Our target is a DUF2059 domain-containing protein from Betaproteobacteria.

Target sequence: MKLKYLLVSCVALFACAQSMAAKPSDESAMKWLEIQGIGRNYPEKVQRSLEAVNKEDHERLLAMTPKAQKAQMKALISRYMKNMQEDLSRPELKKQWLDEEKRAVQKVFTQEEVDVTNRFFSSAQGENILKKIRSFQQHGGNLDDVLSQSDIEKMAEAFGDGAGKSALEKVEHFDKLSDEIIQKNMSQNYLNASDKYTPAFEEQAHGILCKGNKNLPKCAK

Starting binder: MTKKEEIKKLANKLYRLADETENPRKKRNIRKSADKLLRLADQTDDEDELTDIIKAGIVTLIAYMFR

Backbone model:
């Protein structure tokens, strides 16, 4: 009886010690994504992507629209873009995407590697450093002017050896997986939203164009 | 691994990051940073200076990896 409990306890302890590289927990992987900025400003990124994809087509459509109907066409375009943006920005789509990114973190990194990053950037100094880095990325300049010597020493200490250094070596692998996830999700989600809203938009745009100029070839019956 | 070899490894990571960066200004700035690390490493054999260059390389790599 006691020997059986000893063996079970020893196996459990050695099983934990013999688990090679522990996979990061769901919570720690999600925190790592938050620190990296993945998912930050999701609705605004959706809007910018949607504008970029449609800009040329909508400008051409407005150029083709007679002056008397341009206000009506602009209103139609605005409704379409709003519907597309609201569909693509639904919280469940963001969650599905972030769940895939989380699994990529868990595939690439160990728990220890994620913990080093999360602990550093969750400290008061680390949070301030992250704000400075994000400002530097947006505005440019010289990192030596942005980060203090203490900032540099603390970052070098956390990421210069051990699990911190190993984490940095693996980020390129994660980035490749993340790019594949982003490409797949944006293509699928865009097509699904387009199926909902594009047929009615095209029909109504055609009607507006033809109302202003019945002599156009595509307005002939 | 020598400190100069470690600096070359950091610079090569920056060059690969630049190759994957689409923004032309960001791409150019990452490459300038990698060039600077290699130039500074080539100009000294002082171990303390080489350690400072390694720290700069780590910080630069992290600063460009965030989204």
């Amino acid at each position: 009886m006691k020997l059986k409990y000893l063996l079970v306890s020893c196996v459990a302890l050695f099983a934990c010690a013999q688990s090679m590289a522990a996979k990061p927990s769901d919570e720690s992987a999600m925190k790592w994504l938050e620190i990296q900025g993945i998912g930050r400003n999701y609705p605004e990124k959706v809007q910018r992507s949607l504008e970029a994809v449609n800009k040329e087509d909508h400008e051409r459509l407005l150029a083709m629209t007679p002056k008397a109907q341009k206000a009506q066409m602009k209103a139609l375009i605005s409704r379409y873009m709003k519907n597309m943006q609201e569909d693509l920005s639904r919280p469940e789509l963001k969650k599905q995407w972030l769940d895939e990114e989380k699994r990529a973190v868990q595939k690439v990194f160990t728990q220890e590697e994620v913990d080093v990053t999360n602990r550093f950037f969750s400290s008061a100094q680390g949070e301030n450093i992250l704000k400075k880095i994000r400002s530097f990325q947006q505005h440019g300049g010289n990192l030596d002017d942005v980060l203090s010597q203490s900032d540099i020493e603390k970052m070098a200490e956390a990421f210069g050896d051990g699990a911190g250094k190993s984490a940095l070596e693996k980020v390129e692998h994660f980035d490749k997986l993340s790019d594949e996830i982003i490409q797949k999700n944006m293509s699928q989600n865009y097509l699904n939203a387009s199926d909902k809203y594009t047929p009615a938009f095209e029909e109504q745009a055609h009607g507006i164009l033809c109302k202003g100029n019945k002599n156009l070839p595509k307005c002939a019956k | 691994m020598t400190k100069k070899e470690e600096i070359k490894k950091l610079a090569n990571k920056l060059y690969r990051l630049a190759d994957e960066t689409e923004n032309p200004r960001k791409k150019r700035n990452i490459r300038k940073s990698a060039d600077k690390l290699l130039r500074l490493a080539d100009q000294t054999d002082d171990e303390d200076e080489l350690t400072d260059i390694i720290k700069a390389g780590i910080v630069t790599l992290i600063a460009y990896m965030f989204r």

The structures here are computed rather than measured, so take every effect on binding as a prediction.

Trial 1 is K13N, in the binder's first helix. The starting design has no reliable placement on the target, so we can't say what the lysine touches. The predicted effect on binding is unfavorable, and we keep the start. The variant can't be placed either, so contacts offer no explanation.

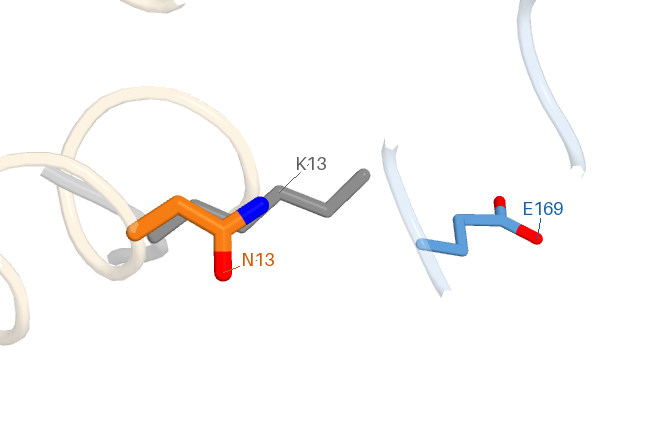
K13N near target E169, with the old side chain in gray, the new one in orange and target residues in blue. In every panel, a dashed line is a polar contact in that particular model; the text counts only contacts that most of the models share.

Trial 2 is V59A, in the third helix, where the valine's contacts are likewise unknown. In predicted binding, this variant outperforms the start and becomes the best design so far. The binder now settles into a definite position, with A59 against target I152 and M155. Probably the smaller side chain lets the helix sit close to these hydrophobic residues.

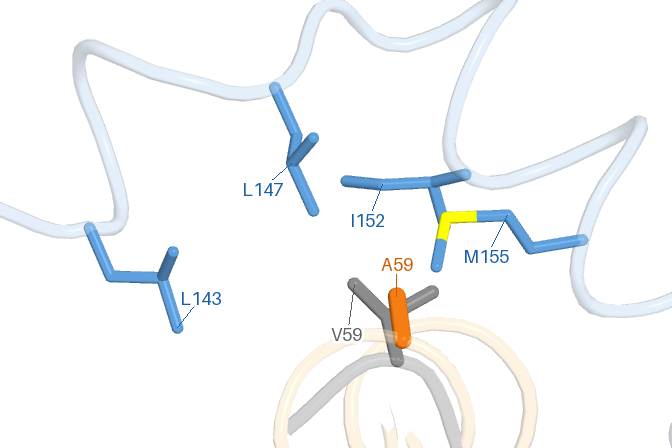
V59A among target L143, L147, I152 and M155.

Trial 3, A59I, replaces that same alanine beside target I152 and M155. After this swap, we expect the target to be bound far worse. The binder no longer docks convincingly. Isoleucine, like valine, branches next to the backbone, and there seems to be no room for that bulk.

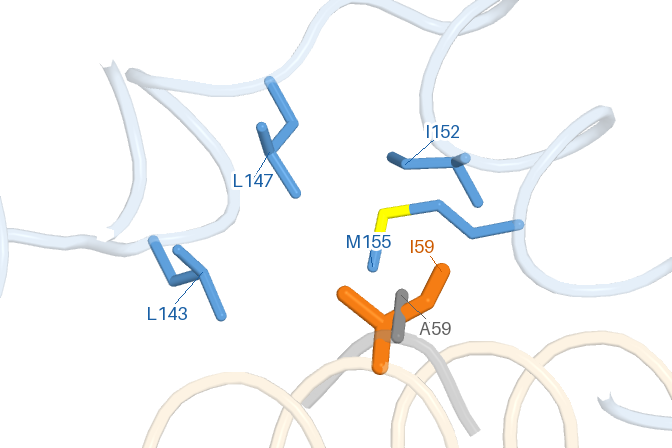
A59I among target L143, L147, I152 and M155.

Trial 4 is A63L, one turn along. This alanine rests on target I133 and L143, and its backbone hydrogen-bonds to target Q137. Compared with the best design so far, leucine produces looser predicted binding. The placement becomes uncertain, which may mean space is tight here too.

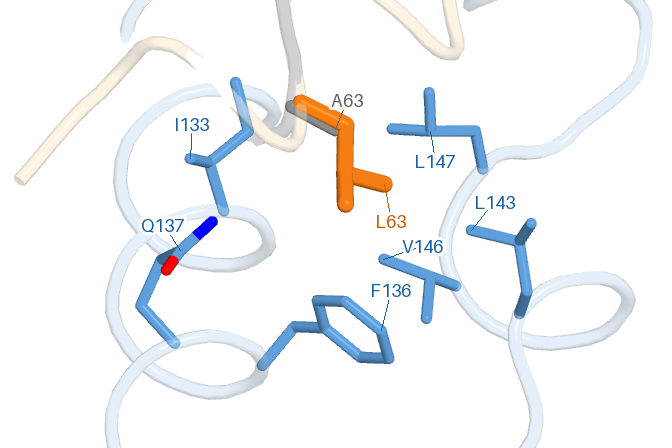
A63L with target I133, F136, Q137 and L143.

Trial 5 is M65S, late in the third helix, where methionine lies against target L168 and V171. The computed verdict on binding is unfavorable. No dependable arrangement emerges, but serine is presumably too short and polar to cover that greasy patch.

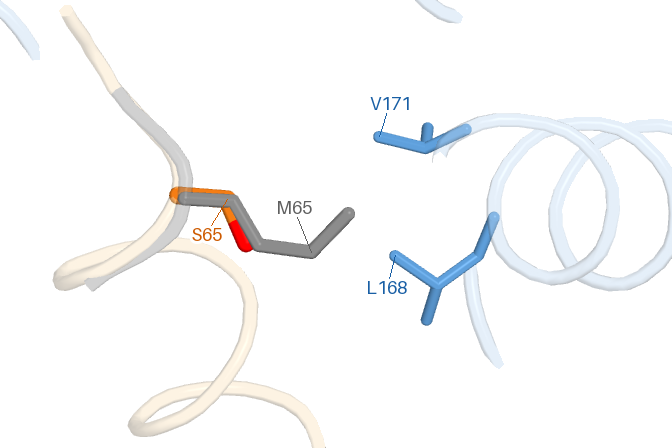
M65S beside target L168 and V171.

Trial 6, A63N, returns to the alanine on target I133 and L143. Its modelled binding falls far below that of the best design so far. We have no trustworthy contacts to read, though a likely cost is forcing a larger, polar amide among hydrophobic side chains.

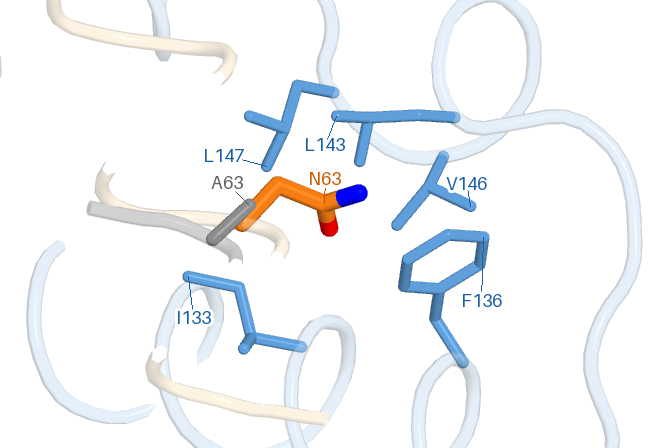
A63N laid onto the earlier design's pose, near target I133, F136 and L143.

Trial 7 is A59R, at the alanine facing target I152 and M155. With arginine there, the target is predicted to be bound far worse. The binder loses its defined position. A spot that apparently can't fit valine would hardly suit something longer and charged.

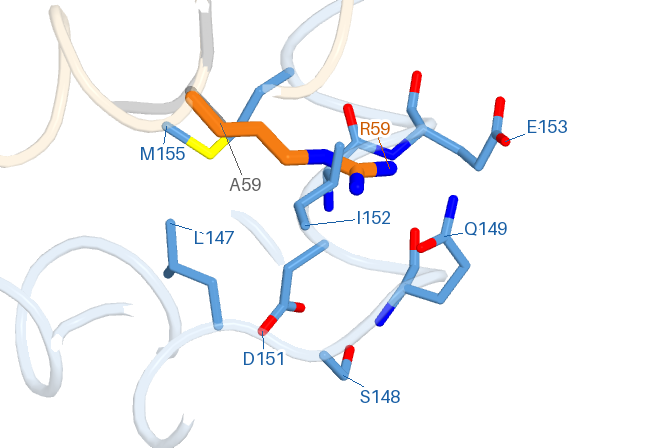
A59R laid onto the earlier design's pose, near target L147, I152, E153 and M155.

Trial 8, E6K, reverses the charge of a first-helix glutamate that forms a salt bridge with target K165. The swap gives looser predicted binding. The complex is uncertain, but attraction has plausibly turned into repulsion between two lysines. We still carry only V59A.

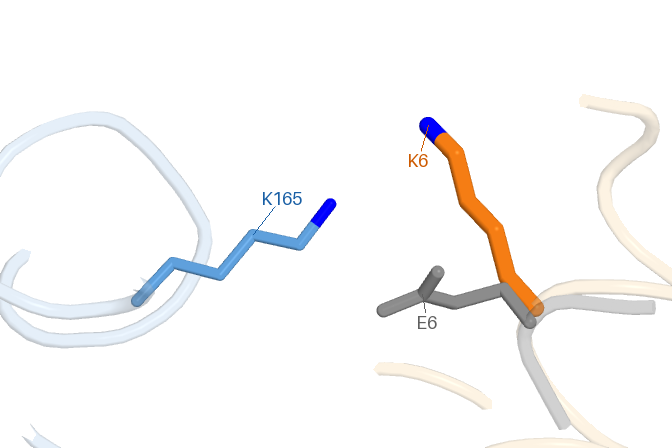
E6K opposite target K165.

Trial 9 is K13M. In the best design so far, this lysine only grazes target E169. The predicted effect on binding is strongly favorable, and we carry the swap forward. M13 lies against E169, and the binder's K9 now does too. Methionine's long, nonpolar chain probably covers the glutamate's carbon stem, something the short, polar asparagine we saw earlier would do poorly.

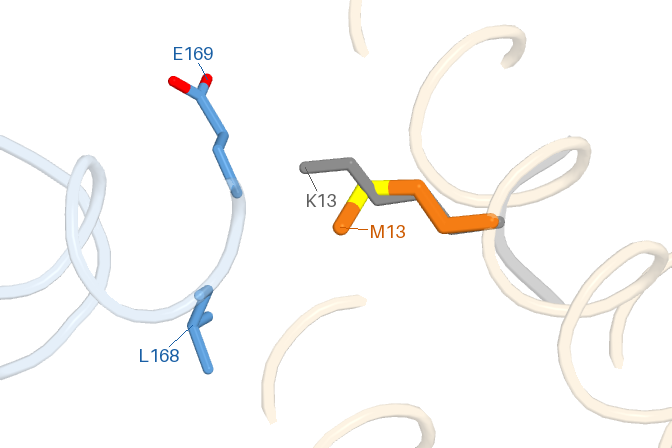
K13M beside target L168 and E169.

Trial 10 repeats A63L on this new background, with the alanine still on target I133 and L143. In modelled binding, it underperforms the best design so far. This time we can see the contacts: leucine meets target F136, L143, V146 and L147 and keeps the backbone bond to Q137. But it leaves I133, and the binder's T60 comes off L143. The extra bulk seems to shift the helix, so touching more residues needn't mean a better fit.

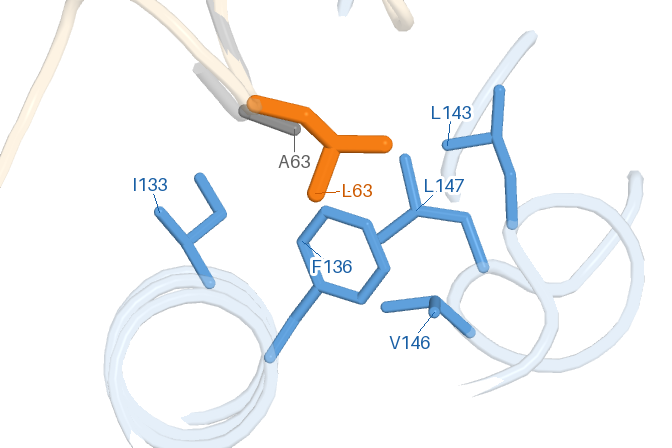
A63L with target I133, F136, L143, V146 and L147.

Trial 11 is K9H, in the first helix, where lysine both leans on target E169 and forms a salt bridge with it. We expect the target to be bound about as well as before, so lysine stays. Histidine hydrogen-bonds to E169, perhaps making up for the salt bridge. Elsewhere, the binder's Y64 loses touch with target L143.

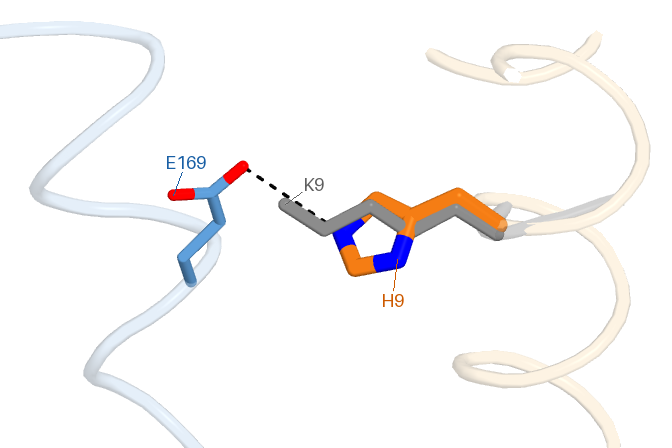
K9H opposite target E169.

Trial 12, K9F, replaces the same lysine partner of target E169. It produces roughly equivalent predicted binding and isn't kept. The ring rests against E169, while the binder's Y64 again leaves target L143. Apparently a positive charge is optional here.

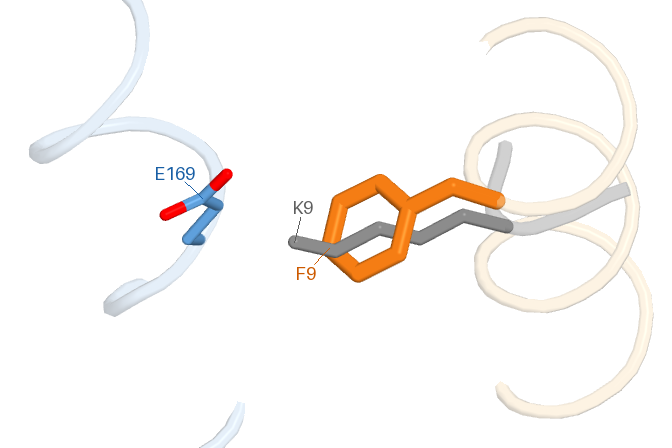
K9F opposite target E169.

Trial 13 is M65L, at a methionine that now touches target V171. The computed call on binding is unfavorable. Leucine still reaches V171, but the binder's Y64 parts from target L143. That loss also accompanied the neutral swaps at position 9, so the contacts don't fully explain this result. Methionine's flexible, unbranched shape may simply fit better.

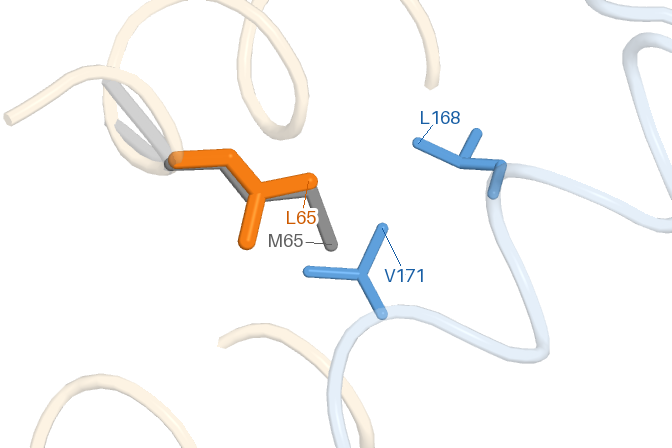
M65L beside target L168 and V171.

Trial 14 is R67T, in the binder's tail. Arginine makes backbone hydrogen bonds with target Q36 and R40, lies against I38 and forms a salt bridge with D175. The variant's predicted binding roughly parallels that of the best design so far, and arginine stays. Threonine touches target Q137 instead, and the binder's K9 stops leaning on target E169. The contacts don't tell us why so much change costs so little, though a chain end may rearrange easily.

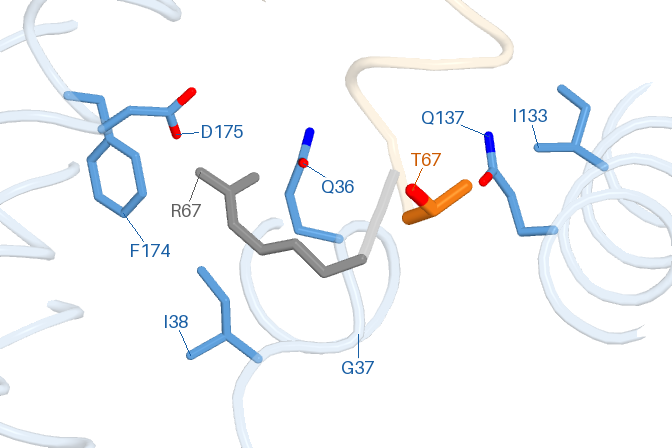
R67T with target Q36, I38, Q137 and D175.

Trial 15 is E20R, at a first-helix glutamate with no lasting contact with the target. Following this swap, the target is predicted to be bound far better, and we keep it. R20 lies along target E172 and D175 and forms salt bridges with both, while the binder's M13 now reaches target L168. The likely reason is that an acidic patch now faces a positive charge where there was a negative one.

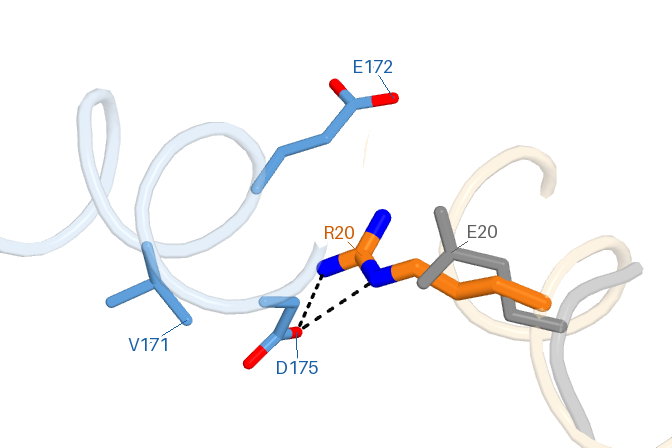
E20R with target V171, E172 and D175.

Trial 16, A63Y, puts an aromatic ring in place of the alanine on target I133 and L143. Against the best design so far, it produces looser predicted binding. Tyrosine keeps those neighbors and adds target V146, but loses the backbone bond to Q137. The binder's K36 also loses its salt bridge to target D144, and its Y64 leaves target F136 and L143. Again, bulk here appears to dislodge the surrounding interface.

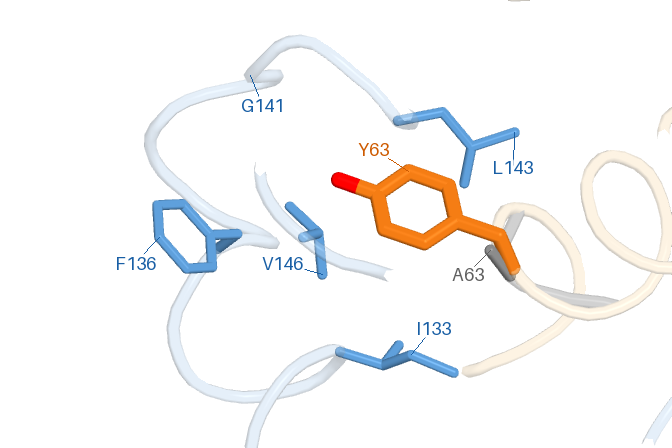
A63Y with target I133, F136, L143 and V146.

Trial 17 is I58R, at a third-helix isoleucine that sits on target A156. The predicted effect on binding is strongly unfavorable, so isoleucine stays. The variant finds no reliable placement, perhaps because a long, charged side chain can't be buried where these helices meet.

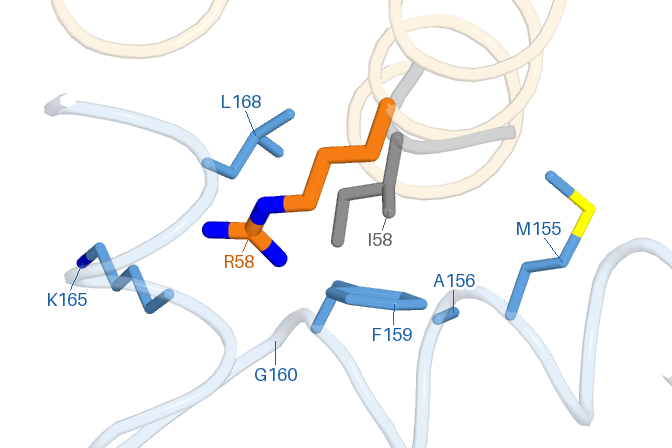
I58R with target M155, A156, F159 and K165.

So the best design in this series carries V59A, K13M and E20R. Its predicted binding ranks far above the start's, and its interface is modelled with confidence.

Final binder: MTKKEEIKKLANMLYRLADRTENPRKKRNIRKSADKLLRLADQTDDEDELTDIIKAGIATLIAYMFR

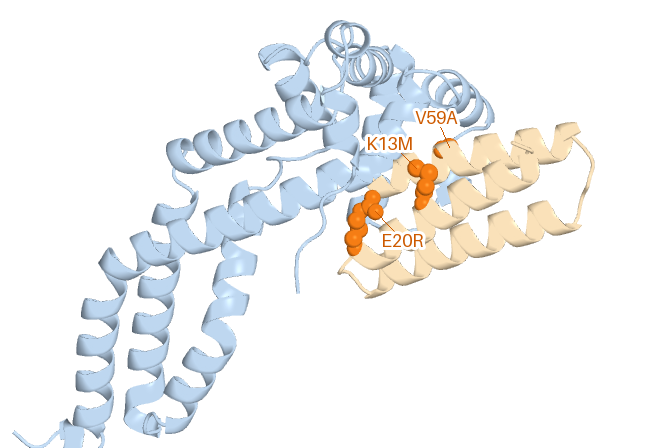
The whole final complex, with the target in pale blue, the binder in pale orange and the side chains changed by K13M, E20R and V59A as orange spheres.

What, then, does this target want? The predictions favor a close-fitting hydrophobic face on the binder's third helix. That means alanine at 59, against target I152 and M155, and alanine at 63, against target I133 and L143. Around them, they favor isoleucine at 58 and methionine at 65. In the model, the binder's I62 and F66 also make broad hydrophobic contact, though neither was varied.

Along the first helix, the predictions favor matching the target's charges, with glutamate at 6 for target K165 and arginine at 20 for target E172 and D175. Between them, a long nonpolar methionine at 13 suits target L168 and E169. Binder positions 9 and 67 tolerate the swaps tried.

And they advise against anything larger than alanine at 59 or 63, a positive charge at 6, 58 or 59, a short polar residue at 13, and trading the methionine at 65 for serine or even leucine.